The target is an ASCH domain-containing protein from leotiomyceta, possibly just one domain of it: MALGERPISSDAILPMQDPYMTQIINGRKNYEFRKYCLKPCVKRIWFCRTGPHSSITHVCETLPARTRNPGDLPLDEDGLGNVEFNNRHKDWEGYDFAYEMVTVFELRRPISLKEMKEKYGFKSAPRGLVYLPKSISNS

The starting design is a 71-residue minibinder: RRRLRLRRGGEVASVDLSSLPLAPDVPVRAVVRPRARGRRFFVVSFAVDDDGRVTVYEASPGVDVEVEDEE

Here is the predicted structure of the unmutated complex.
């Protein structure tokens, strides 16, 4: 557990389509680009892989956002999208936050949509980023 | 709390076992990106039982895996 309430959850759920999920799994995609800053306490993203999987299949550990402010170092250009982020490619417009995915965990028993609804209180499949409540992690 | 320390020569990485949504005895495979550019990933498969004991099933060649407790 977490019995004893923790601060704001360190976990968020993000829907992820293939081929992007496959790229994350094989390490070709090592940053997740977002148009918004995640809450600073988030340390892990749970990937809800979209149909036909329709389940949480992977969890990754992330580092705090990298940005492109003056003085910031560029991302290492060894992953998909990194050079485009560094160069402010037009298709990256608005994606100002890059989250390095350090460790990717494959859940050998995925968490189904049914389990998400029953155990974690979801009403439907996530359509965007969702922060997990602390009560879920205390189990 | 509990971590796996992964070591391959001079390379070190760790996997945080705390707060992961692991059911007891469910195998998990972790792919850990090394900090050093161009280095090979660390891959480890493991499970945690009801008592918190870690069993490591697989690790990348040359990788030593150690279970650590932290403050």
């Amino acid at each position: 557990m977490a019995l004893g309430e923790r601060p704001i959850s360190s976990d968020a759920i993000l829907p992820m389509q293939d081929p992007y999920m496959t790229q994350i799994i094989n390490g070709r995609k090592n940053y997740e680009f977002r148009k918004y800053c995640l809450k600073p306490c988030v340390k892990r993203i749970w990937f809800c892989r979209t149909g036909p999987h329709s389940s949480i299949t992977h969890v990754c550990e992330t580092l705090p956002a990298r940005t492109r402010n003056p003085g910031d170092l560029p991302l290492d250009e060894d992953g998909l999208g990194n050079v485009e982020f560094n160069n402010r490619h037009k298709d990256w417009e608005g994606y100002d936050f890059a989250y390095e995915m350090v460790t990717v965990f494959e859940l050998r028993r995925p968490i189904s949509l049914k389990e998400m609804k029953e155990k974690y209180g979801f009403k439907s499949a996530p359509r965007g980023l969702v922060y997990l409540p602390k009560s879920i992690s205390n189990s | 709390r509990r971590r796996l320390r992964l070591r391959r020569g001079g390379e070190v990485a760790s996997v945080d076992l705390s707060s992961l949504p692991l059911a007891p005895d469910v195998p998990v495979r972790a792919v850990v990106r090394p900090r050093a550019r161009g280095r090979r990933f660390f891959v480890v498969s493991f499970a945690v039982d009801d008592d918190g004991r870690v069993t490591v099933y697989e690790a990348s060649p040359g990788v030593d895996v150690e279970v650590e407790d932290e403050e």

The site centres on the target strand running from V102 to L107. In the starting design, binder R29 and V31 pair with it through backbone hydrogen bonds, while binder V15, L20, V28 and A30 gather around target F105. At one end lies target R108, and at the other an acidic patch of target D76, D78 and E100.

All structures and outcomes here are computed, so they are a model's predictions of binding rather than measurements. Replacements always refer to the binder, and each variant is compared with the current lead, initially the starting design.

Problem: What happens with the loop replacements A23P and P27N?

Solution: The pair is predicted to destabilize the complex. Binder A23 has no steady partner, but P27 rests against target R108 and shares a backbone hydrogen bond with it. The variant cannot be placed reliably, so the loss of proline's rigidity there is only a possible cause.

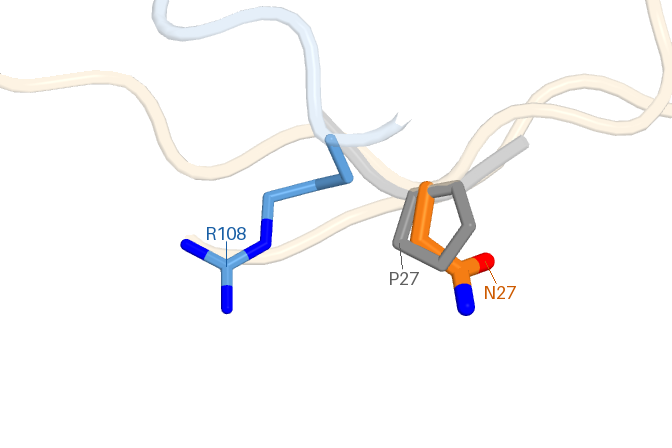
P27N near target R108, with the variant laid onto the earlier pose; in close-ups the old side chain is gray, the new one orange and target residues blue. These views use one predicted model apiece and draw its polar contacts as dashes; some don't hold up in repeat predictions, and the text doesn't count them.

Problem: How does P27N fare alongside V32P?

Solution: This variant is also predicted to destabilize the complex, and its position is uncertain. Binder V32, in the pairing strand, only grazes target V102 and T103. Suspicion falls on the shared P27N, though neither variant isolates it.

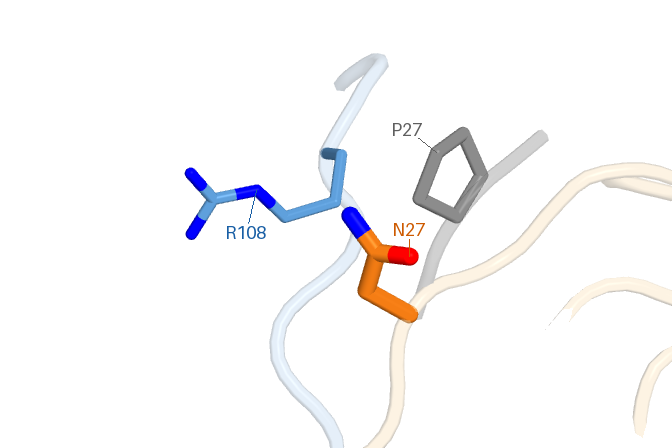
P27N near target R108, with the variant laid onto the earlier pose.

Problem: What do L20M and A30V do?

Solution: They are predicted to destabilize the complex strongly. Binder L20, in a loop, and A30, in the pairing strand, both lie against target F105. No reliable arrangement emerges, but a longer methionine and a branched valine may crowd that ring.

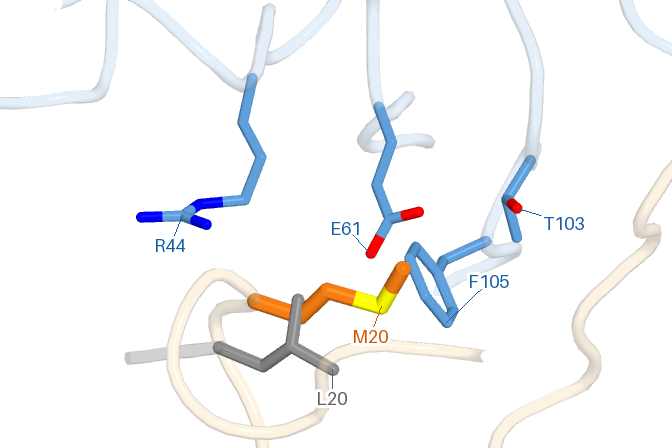
L20M near target R44, E61, T103 and F105, with the variant laid onto the earlier pose.

Problem: What about L20F with F46L?

Solution: The prediction is a destabilized complex. The binder gains an aromatic ring at 20, beside target F105, and loses one at 46, a strand position that only brushes it. The docking is uncertain, and either replacement could disturb the nonpolar cluster.

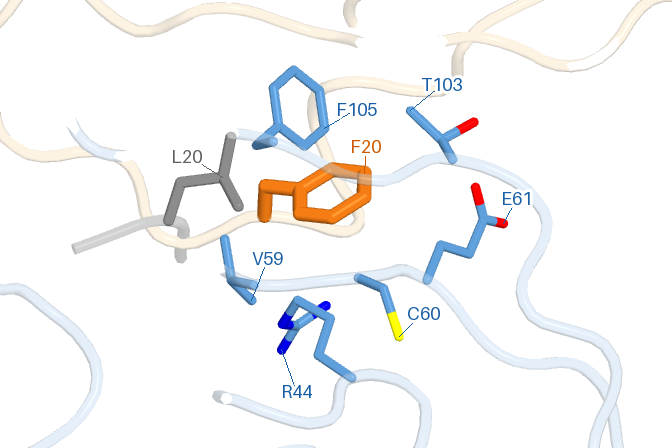
L20F near target R44, V59, C60, E61, T103 and F105.

Problem: How does V32P behave with F41R?

Solution: Together they are predicted to stabilize the complex, and the variant becomes the current lead. Binder F41, in a loop, lay against target G27; arginine instead meets target N26 and hydrogen-bonds to the backbone of target I25. Binder P32 keeps valine's light touch, while R33 adds a salt bridge to target D76. Arginine plausibly suits an exposed backbone oxygen and proline may steady the strand's end, but their contributions cannot be separated.

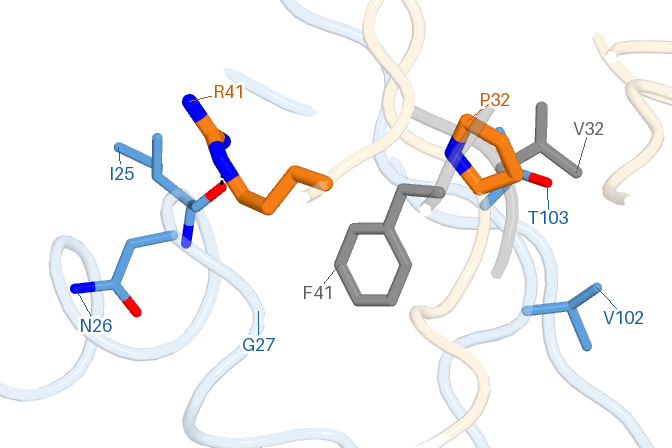
F41R and V32P with target I25, N26, G27, V102 and T103.

Problem: What comes of swapping in G10D and D25R?

Solution: A stabilized complex is predicted, and both are carried forward. Neither loop position has a steady target contact before or after. Binder P21 shifts from target R44 toward V59 and F105, but the contacts do not clearly explain the gain.

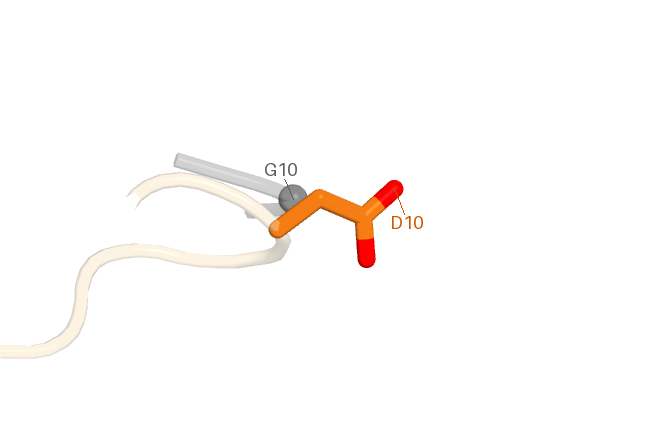
G10D, with no target residue close enough to be drawn.

Problem: What is the effect of P32A and R41V?

Solution: They are predicted to destabilize the complex sharply. Valine's side chain cannot make the hydrogen bond to target I25 and only skims N26 and G27, while binder A32 has no steady contact. Binder R33 gains a hydrogen bond to the backbone of target G27 but loses its salt bridges to D76 and E100. Positions 32 and 41 may therefore help aim it at the acidic patch.

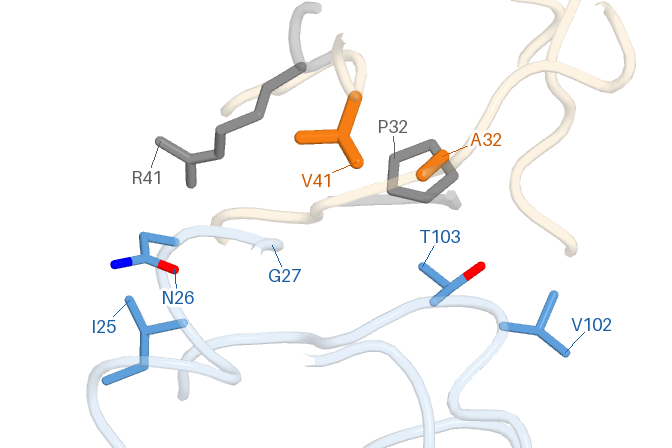
R41V and P32A with target I25, N26, G27, V102 and T103.

Problem: How does the binder respond to A30M and R33K?

Solution: The model predicts a greatly destabilized complex, with no dependable placement. In the current lead, loop residue R33 forms salt bridges with target D76, D78 and E100. Lysine keeps the charge but lacks arginine's broad hydrogen-bonding head, and methionine at 30 may be too bulky beside target F105.

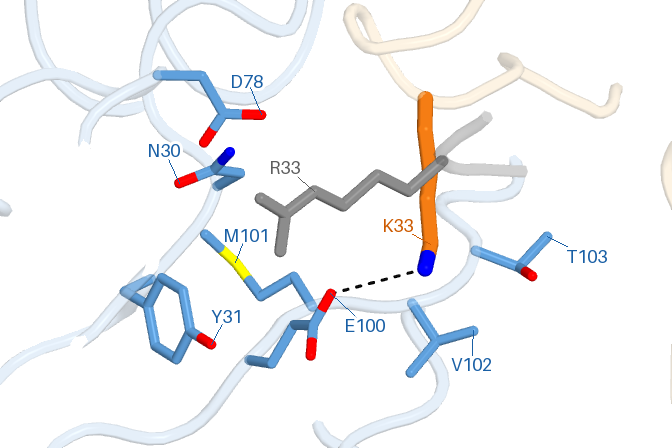
R33K near target N30, Y31, D78, E100, M101, V102 and T103.

Problem: What follows from A23L and P32V?

Solution: This pair is predicted to destabilize the complex severely. Binder A23 lightly touches target S137 and S139, small polar partners for a leucine, and P32V undoes an earlier replacement beside R33. The variant's position is unresolved, and either change could be responsible.

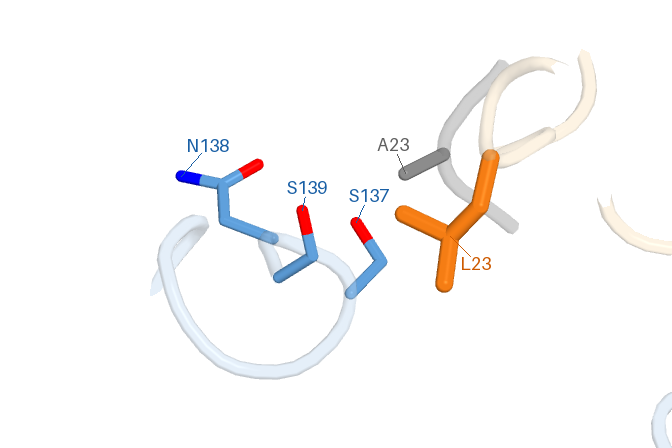
A23L near target S137, N138 and S139, with the variant laid onto the earlier pose.

Problem: What if two alanines become glycine, in A23G and A30G?

Solution: Strong destabilization is predicted, with no trustworthy binding geometry. Binder position 30 loses the methyl group that meets target F105, and position 23 the one near S137 and S139. Glycine may also loosen both strand and loop.

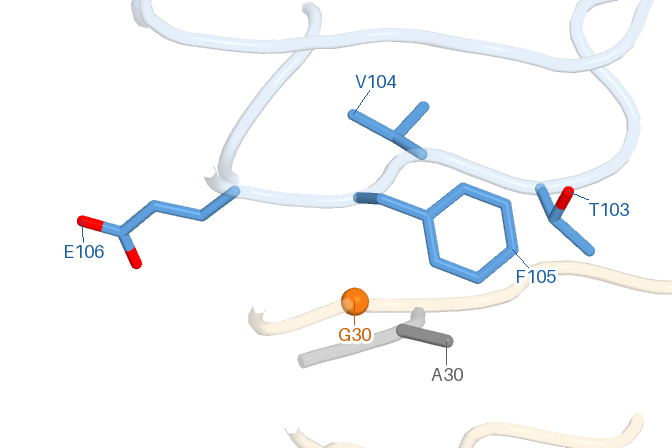
A30G near target T103, V104, F105 and E106.

Problem: How do S19A, L22R and V31A work together?

Solution: The trio is predicted to stabilize the complex and becomes the current lead. In the loop, binder A19 gives up serine's hydrogen bond to target E61 but touches both E61 and F105. Position 22 moves from target L107 to the polar N138 and S139, reasonable company for arginine. Binder A31 keeps the backbone bond to target V104.

Nearby, binder S18 gains a backbone hydrogen bond to target R44, P21 trades F105 for R44, and P24 settles against W46. A better-seated loop may explain the gain, though no single replacement can take the credit.

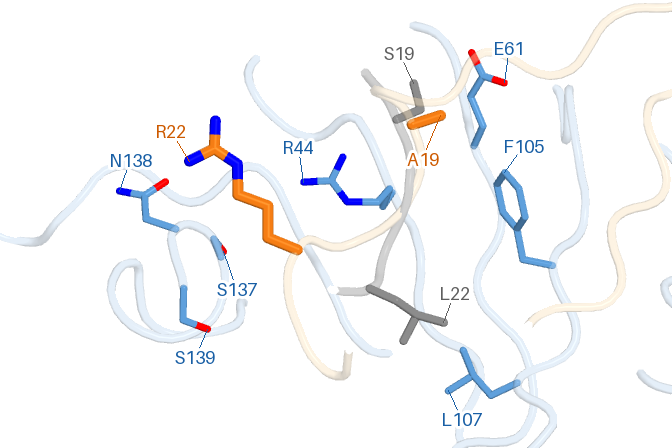
S19A and L22R with target R44, E61, F105, L107, S137, N138 and S139.

Problem: What happens when A23P and P24L move a proline one place along?

Solution: The complex is predicted to be destabilized. Binder position 23 switches from target S139 to W46, and position 24 from W46 and I111 to V59 and F105. These look like good nonpolar matches, but binder S18 loses its bond to target R44, and A19 leaves E61 and F105. The loop appears to shift at its neighbours' expense.

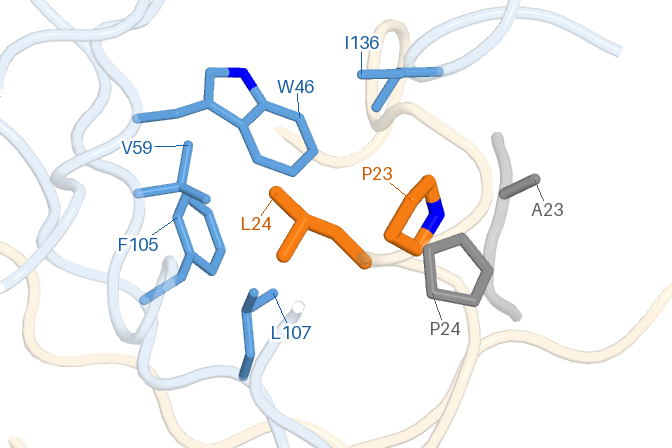
P24L and A23P with target W46, V59, F105, L107 and I136, with the old binder laid onto the new pose.

Problem: What do V28T and A31V do in the pairing strand?

Solution: They are predicted to destabilize the complex markedly. Threonine puts a hydroxyl where binder V28 offers a nonpolar surface to target F105, and valine restores bulk where A31 bonds to target V104. With no reliable placement, the cause stays open.

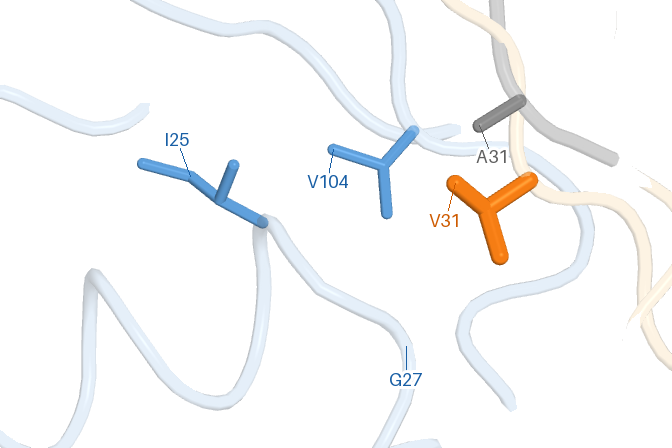
A31V near target I25, G27 and V104.

Problem: How does A31V fare with P27N?

Solution: Destabilization is predicted, and the binder adopts a different pose. Binder N27 leaves target R108 and hydrogen-bonds to the backbones of target I25 and V104, while V31 has no steady contact. Position 27 thus takes the partner that 31 held, suggesting that the strand pairing has slipped.

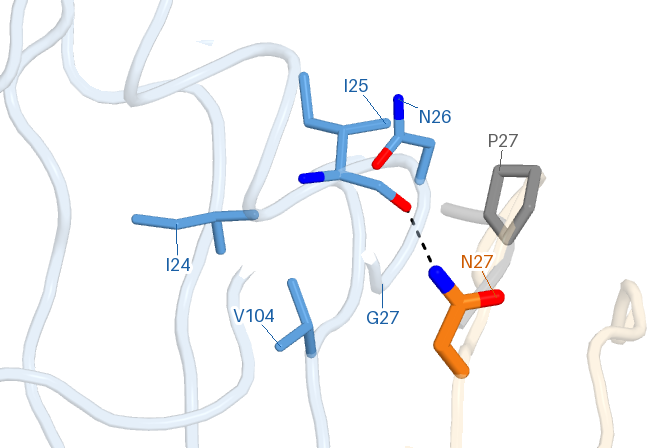
P27N with target I24, I25, N26, G27 and V104, with the old binder laid onto the new pose.

Problem: What is the result of S14L and R25H?

Solution: The two are predicted to destabilize the complex considerably. Binder strand position 14 only grazes target T103 either way. Unlike the arginine, binder H25 engages target W46 and I111 and hydrogen-bonds to Y120. However, binder S18 and P21 lose target R44, and A19 loses F105, so the new contacts may pull the loop out of place.

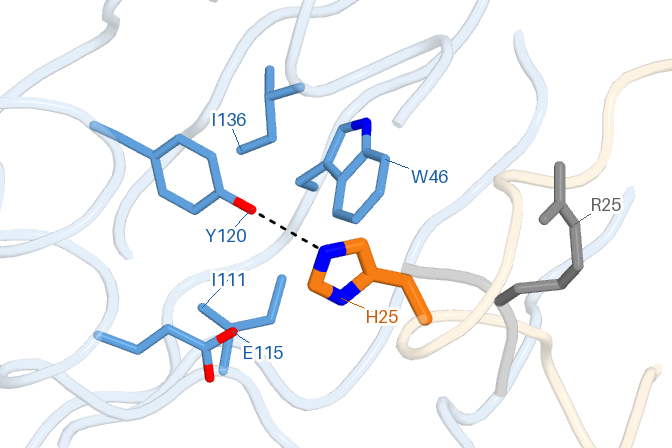
R25H with target W46, I111, E115, Y120 and I136.

Problem: What about A30D with A31P?

Solution: A heavily destabilized complex is predicted, and the binder cannot be placed with confidence. Aspartate would put a charge against target F105, and proline lacks the amide hydrogen used in strand pairing, here with target V104. Either could upset the interface.

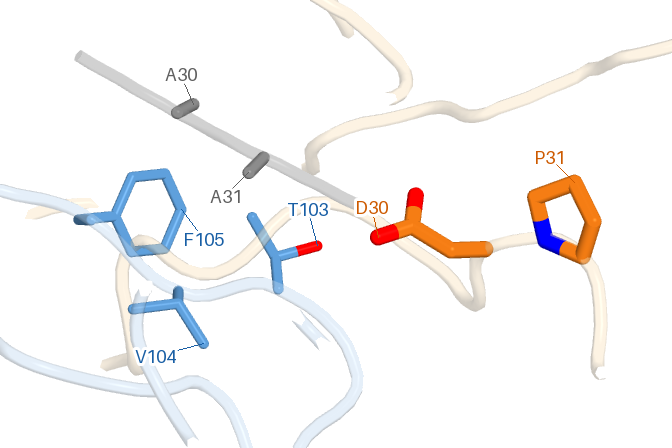
A30D and A31P near target T103, V104 and F105, with the variant laid onto the earlier pose.

The best design overall carries G10D, S19A, L22R, D25R, V31A, V32P and F41R. It is predicted to form a far more stable complex than the starting design, with a confidently modelled interface: RRRLRLRRGDEVASVDLSALPRAPRVPVRAAPRPRARGRRRFVVSFAVDDDGRVTVYEASPGVDVEVEDEE

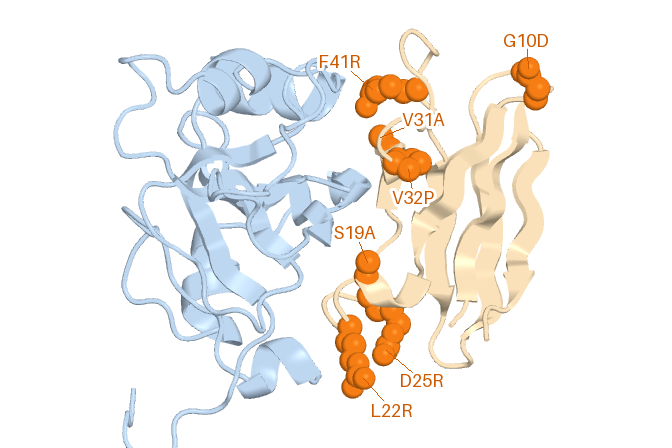
The whole final complex, with the target pale blue, the binder pale orange and side chains that differ from the start as orange spheres.

Because replacements always come in groups, the lessons for single positions are inferences. The predictions favor a binder whose backbone at 27, 29, 31 and 33 pairs with target R108, E106, V104 and V102, with proline at 27 and 32 and alanine at 31. Around target F105 they favor nonpolar side chains: valine at 15 and 28, leucine at 20, and alanine at 19 and 30. Binder P21 and P24 cover target W46, while arginines serve the polar edges, with R33 at the acidic patch, R41 at the backbone of target I25, and R22 beside target N138 and S139.

The predictions argue against larger, charged or absent side chains at binder position 30, asparagine at 27, and polar groups facing target F105. They also disfavor new loop contacts that cost binder residues 18 to 21 their hold on target R44 and F105.